The target was the Phage-Barnase-EndoU-ColicinE5/D-RelE like nuclease 3 domain-containing protein from Sebaldella termitidis, or possibly one domain of it.

Target sequence: MGNKKIGENMKVKFIKSPQFTGELSDFKERKSDIYTAIKIILEIDINNYGTSYDCSMIAEICIKKNKEVFYVVYTVKKTAKNLILNLERFGNKAEYKKSK

Starting minibinder sequence: MSEEDYYDYADALYSAFAVRVLRRLGDEGLDLFFDELDGLSELVEGEGVREIVAEASSEEEVKRRIRERFLREAEKVEGFLEVFREVLEERERQ

Structure prediction before any mutation:
Amino acid sequence: MGNKKIGENMKVKFIKSPQFTGELSDFKERKSDIYTAIKIILEIDINNYGTSYDCSMIAEICIKKNKEVFYVVYTVKKTAKNLILNLERFGNKAEYKKSK
Amino acid sequence: MSEEDYYDYADALYSAFAVRVLRRLGDEGLDLFFDELDGLSELVEGEGVREIVAEASSEEEVKRRIRERFLREAEKVEGFLEVFREVLEERERQ
Repeated sequence: MGNKKIGENMKVKFIKSPQFTGELSDFKERKSDIYTAIKIILEIDINNYGTSYDCSMIAEICIKKNKEVFYVVYTVKKTAKNLILNLERFGNKAEYKKSK
Repeated sequence: MSEEDYYDYADALYSAFAVRVLRRLGDEGLDLFFDELDGLSELVEGEGVREIVAEASSEEEVKRRIRERFLREAEKVEGFLEVFREVLEERERQ
């Protein structure tokens, strides 16, 4: 549906798909820092701009320190207490430029 | 094993548990998984694994305490303990 702000009592939680985990692991010792940045940026984006539910979303994650850009594909599920961000895919620009 | 490796171990159990809850107990089960098992979220996304690593004396003890946390959390919801035990059994066969 449209842009909806999360409620004040909603907690944001993350779950990683096996494919997301595998793709993030390609970055080895950097994976923990990148994952932390992903969580922070996604939560900030949802808090500031709201989100759509039950549909595929793509977020651009810019690492400020070296201007590196990543993309995360995810969906958002709403439960009674939580917004659940299911992280599905992770990669750099080349993976998200798809020719038809 | 490093601390990150233990987080990966906990993550693997968490994902397998969630998938099996969905398969066995449907969408309502999965909603309860996310809403009622905050201890697992704290374990895999918060400080839980780090706290275990700080107190444990061996790799075997770290893994055992992680599994024990899953068992304790699974007891909070009817049926979840059986589902988690199936996850553990399946992983032992592999």

Nothing was measured at the bench; all structures and effects on binding are model predictions.

## Trial 1: D31A

The edit D31A, in the binder's second helix, was predicted to be harmful, and the starting design remained the incumbent, the best design so far. Binder Asp31 had formed a salt bridge with target Lys77. Alanine has no charge with which to pair with a lysine, which may explain the setback, although the variant could not be placed reliably on the target.

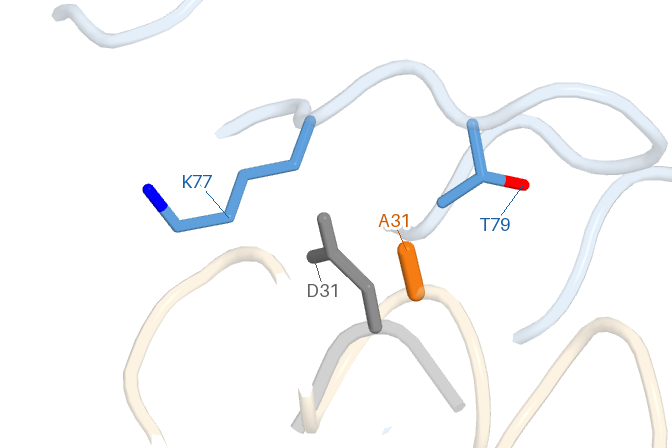
Close-up of D31A, with the old side chain in gray, the new one in orange, and target Lys77 and Thr79 in blue. Throughout, dashed lines are the polar contacts of just the one model drawn; a bond that most other predictions lack is treated as absent in the text.

## Trial 2: D35Y

One turn further along that helix, D35Y was predicted to be harmless but brought no gain, so it was not kept. Binder Asp35 had hydrogen-bonded to target Thr79 and Asn82 while resting against Lys81. Tyrosine retained only the Lys81 contact. Elsewhere, binder Asp31 settled against target Thr79, and binder Glu4 lost its hydrogen bond to target Ser32. The bonds from position 35 thus seemed dispensable, or else were offset by new packing.

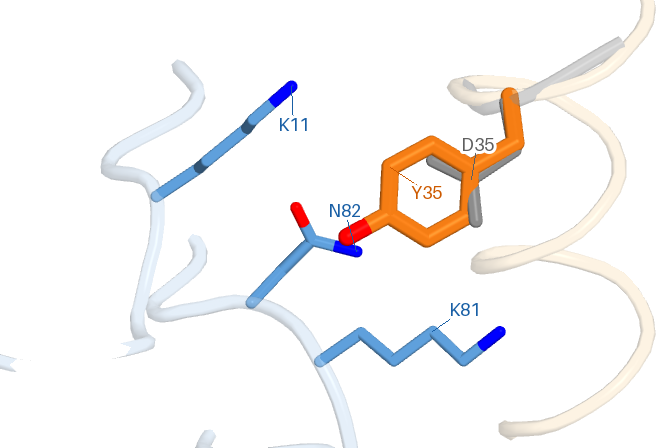
D35Y with target Lys11, Lys81 and Asn82, the old binder superimposed on the new pose.

## Trial 3: D8S

In the first helix, D8S was predicted to be very harmful and was discarded. Binder Asp8 had made a salt bridge with target Lys31, and with neutral serine in its place no dependable binding arrangement emerged. The starting design appeared to rely heavily on this charge pair.

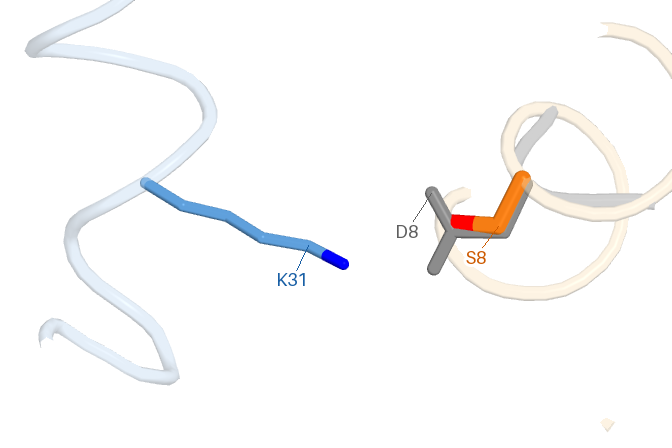
D8S beside target Lys31, with the variant overlaid on the earlier design's pose.

## Trial 4: D31S

The prediction for D31S was harmful, leaving the incumbent in place. Like alanine, serine removed the charge that had paired with target Lys77, and the binder's position became uncertain. A small polar side chain was apparently no substitute for the carboxylate.

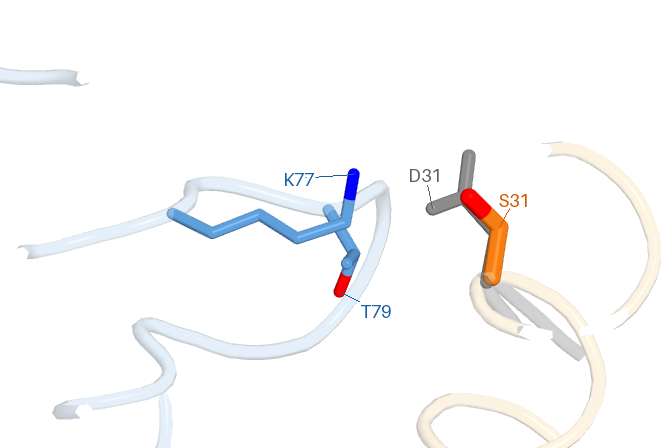
D31S overlaid on the earlier design's pose, with target Lys77 and Thr79.

## Trial 5: S41E

The second-helix edit S41E was predicted to be very helpful, and the variant became the incumbent. Binder Ser41 had touched target Lys13 and hydrogen-bonded to it, whereas Glu41 formed a salt bridge with it. Glutamate's charge and longer reach probably made it the better partner for the lysine's amino group.

Other changes may have contributed. Binder Asp8 gained a hydrogen bond to target Ser25, and binder Asp11 and Phe34 came to rest against target Lys16 and Asn82, respectively. The hydrogen bond from binder Glu4 to target Ser32 was lost.

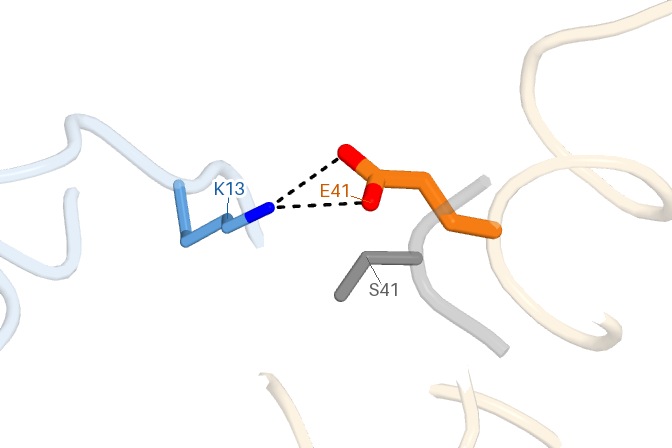
Close-up of S41E with target Lys13.

## Trial 6: S15N

Added to that design, S15N in the first helix was predicted to be very helpful, giving a new incumbent that carried S15N+S41E. Asparagine preserved serine's hydrogen bond to the backbone of target Lys16 and also packed against that residue. Its somewhat larger amide side chain seemed to fill the site better while still satisfying the backbone.

Binder Glu4 also gained a salt bridge with target Lys31, and binder Asp31 made contact with target Thr79. Binder Asp8 gave up its bond to target Ser25, and binder Asp11 its packing against target Lys16.

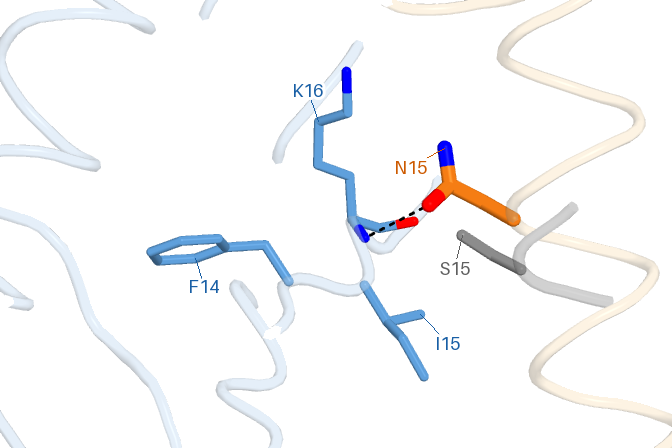
Close-up of S15N with target Phe14, Ile15 and Lys16.

## Trial 7: N15I

At the same position, N15I was predicted to be severely harmful, so Asn15 was retained. Isoleucine's branched hydrocarbon side chain cannot reproduce asparagine's hydrogen bond to the backbone of target Lys16. That loss is a plausible cause, but the model gave no trustworthy complex in which to examine it.

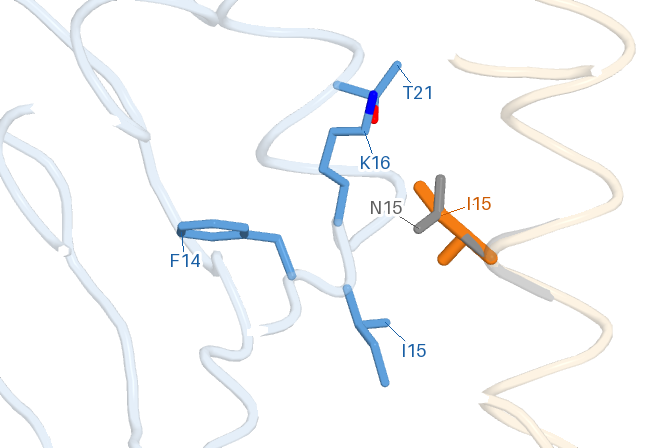
N15I placed on the earlier design's pose, with target Phe14, Ile15, Lys16 and Thr21.

## Trial 8: D11Y

D11Y, in the first helix, was rejected because it was predicted to be very harmful. Binder Asp11 had formed a salt bridge with target Lys16; tyrosine instead lay against that lysine and hydrogen-bonded to its backbone. Binder Leu30 gained contact with target Lys77, and binder Glu45 a hydrogen bond to target Tyr35.

Against these gains, binder Asn15 and Ala18 lost their packing with target Lys16 and Ile15, respectively, and binder Asp31 lost its bond to the backbone of target Ala80. The new contacts apparently could not repay the missing charge pair and the disturbance around it.

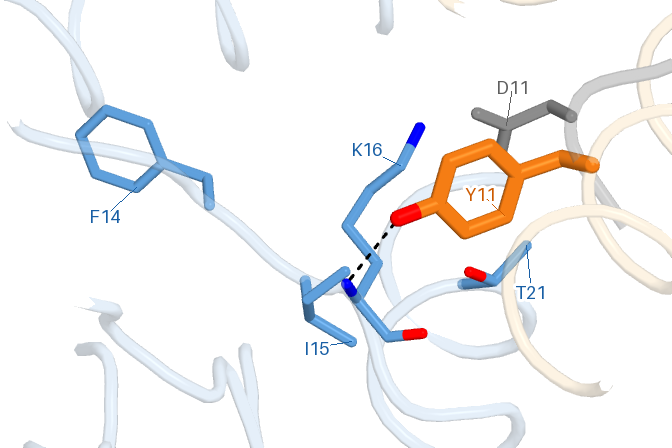
Close-up of D11Y with target Phe14, Ile15, Lys16 and Thr21.

## Trial 9: D27W

A strongly harmful effect was predicted for D27W, early in the second helix, and the incumbent stood. In the incumbent, Asp27 made a salt bridge with target Lys77 and touched Thr79. Tryptophan spread across target Lys77, Thr79 and Ile84 but could not pair with the charge. Binder Ala18, Leu22 and Asp31 also lost their packing against target Ile15, Lys77 and Lys81, respectively, suggesting that the large ring fitted at the expense of other residues.

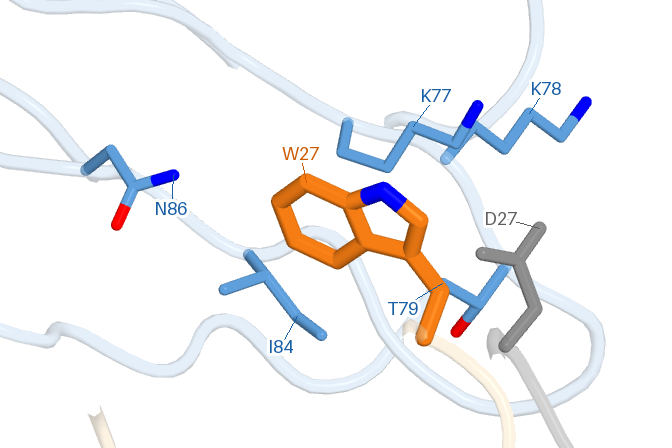
Close-up of D27W with target Lys77, Lys78, Thr79, Ile84 and Asn86.

## Trial 10: D31Y

The edit D31Y was predicted to be very harmful and was not adopted. Binder Asp31 by now had a different role from its original pairing with target Lys77. It nestled against target Thr79 and Lys81, hydrogen-bonding to Thr79, Asn82 and the backbone of Ala80 and Lys81. A compact carboxylate is well suited to gathering hydrogen bonds from such a loop, and a bulky phenol probably could not do the same. The variant had no convincing placement on the target.

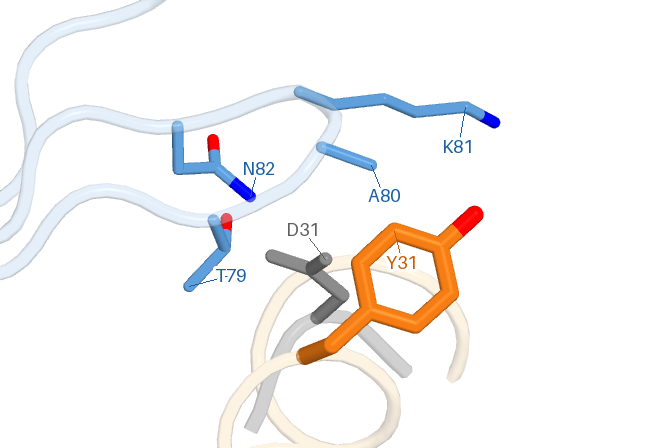
Close-up of D31Y with target Thr79, Ala80, Lys81 and Asn82.

## Trial 11: D27Y

For D27Y the prediction was again very harmful, and Asp27 stayed. Like tryptophan, tyrosine traded the salt bridge with target Lys77 for packing against Lys77, Thr79 and Ile84. Binder Glu4 lost its salt bridge and packing with target Lys31, and binder Ala18 parted from target Ile15. Together, the aromatic edits suggested that charge was worth more here than a broader contact surface.

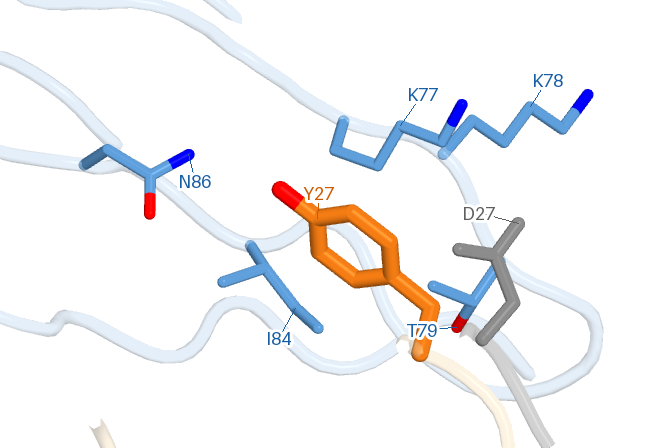
Close-up of D27Y with target Lys77, Lys78, Thr79, Ile84 and Asn86.

## Trial 12: D11E

D11E was predicted to be harmful and was set aside. Glutamate kept aspartate's salt bridge with target Lys16 and added packing against it, so the contacts did not explain the result. The longer side chain may have fitted less comfortably, or had more flexibility to lose on binding.

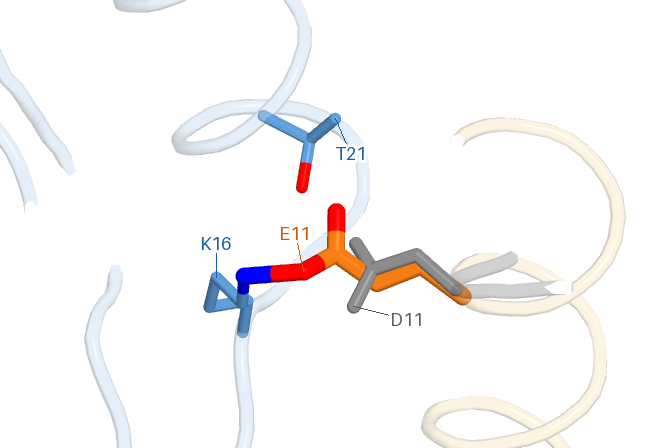
Close-up of D11E with target Lys16 and Thr21.

## Trial 13: N15M

The model predicted N15M to be highly harmful, and the incumbent was unchanged. Binder Asn15 had both packed against target Lys16 and bonded to its backbone; with methionine, the binding arrangement was unresolved. Since flexible methionine fared poorly, as branched isoleucine had, the missing amide seemed a likelier cause than branching.

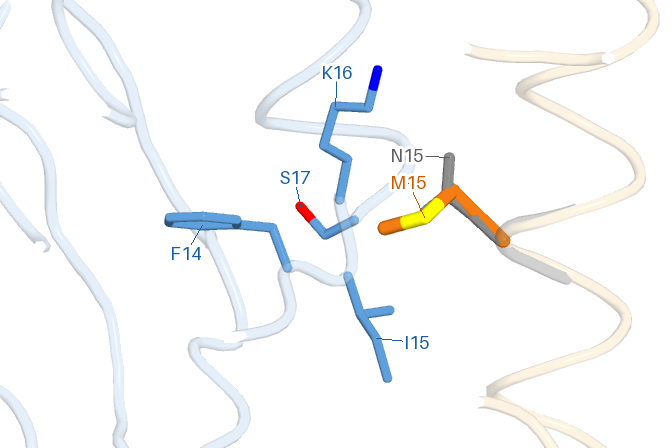
N15M superimposed on the earlier design's pose, with target Phe14, Ile15, Lys16 and Ser17.

## Trial 14: D8S

Repeated on the S15N+S41E incumbent, D8S was predicted to be harmless, though it offered no advantage and was not carried forward. Serine replaced the salt bridge to target Lys31 with a hydrogen bond. The same edit had been very harmful in the starting design. The incumbent may have tolerated it because binder Glu4 now also paired with Lys31, or because the interface was better supported elsewhere.

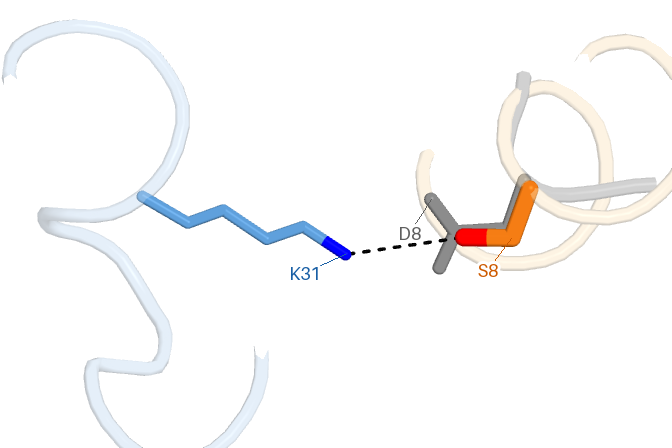
Close-up of D8S with target Lys31.

## Trial 15: D27E

The predicted effect of D27E was neutral, so the incumbent kept its aspartate. Glutamate maintained both the salt bridge with target Lys77 and the contact with target Thr79. Unlike position 11, position 27 accepted either acid, supporting the inference that its charge mattered more than its exact length.

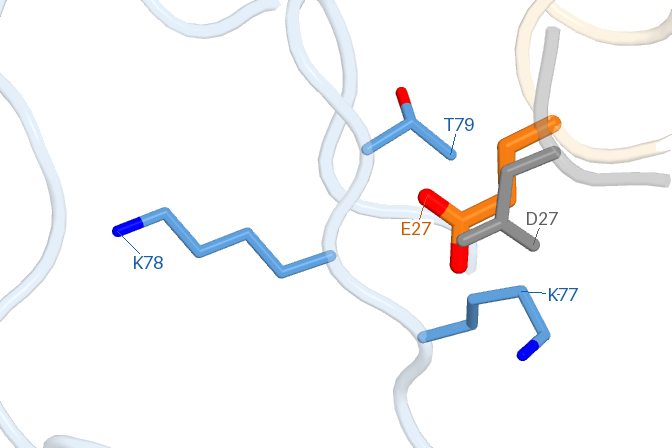
Close-up of D27E with target Lys77, Lys78 and Thr79.

## Trial 16: D31I

D31I was predicted to be very harmful and did not displace the incumbent. Isoleucine still touched target Thr79 but made none of aspartate's hydrogen bonds around that loop, and the binder shifted on the target. Binder Asp35 picked up a hydrogen bond to target Asn82, while binder Glu4 and Asp8 lost their salt bridges with target Lys31. Asp31 therefore seemed to help position the whole binder, including its first helix.

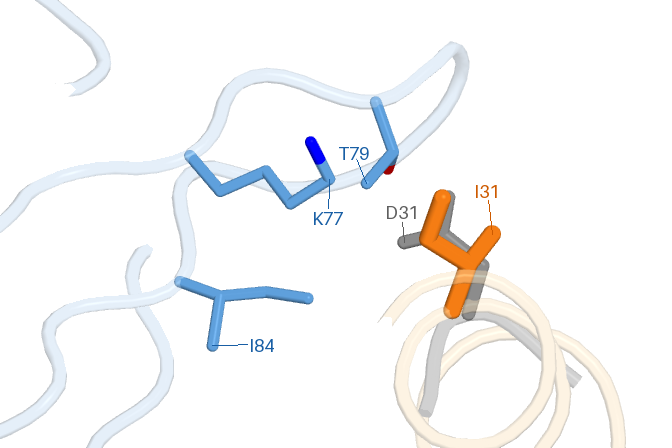
D31I with target Lys77, Thr79 and Ile84, the old binder overlaid on the new pose.

## The resulting design

The best design overall carried S15N+S41E and was predicted to be a large improvement on the start, with a confidently modelled interface.

Final sequence: MSEEDYYDYADALYNAFAVRVLRRLGDEGLDLFFDELDGLEELVEGEGVREIVAEASSEEEVKRRIRERFLREAEKVEGFLEVFREVLEERERQ

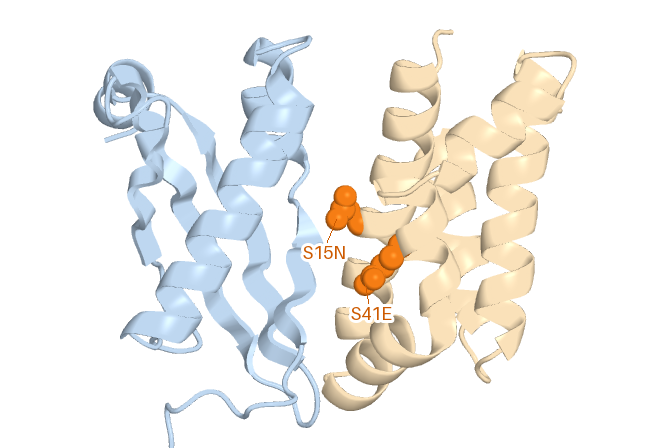
The whole final complex, with the target in pale blue, the binder in pale orange and the side chains changed by S15N+S41E as orange spheres.

The predictions favored a binder that met this lysine-rich surface with well-placed acids. Binder position 41 did much better with glutamate than serine opposite target Lys13, position 11 preferred aspartate opposite target Lys16, and position 27 accepted either acid opposite target Lys77. Binder Glu4 and Asp8 shared target Lys31, and the charge at position 8 was dispensable only in the improved design. Binder Asp35 and Glu45 paired with target Lys81 and Lys39, although the former had been replaceable in the starting design and the latter was never edited.

Where the binder met the target's backbone, the predictions favored compact hydrogen-bonding side chains: asparagine at position 15 for target Lys16, and aspartate at position 31 for the target stretch from Thr79 to Asn82. Nonpolar packing came from binder Ala18, Leu30 and Phe34 around target Ile15 and Ile84, and from binder Leu22 against target Lys77, though no trial varied these positions. The changes to avoid, according to the predictions, were aromatic rings in place of the acids at binder positions 11 and 27, hydrophobic side chains at position 15, and loss of the carboxylate at position 31.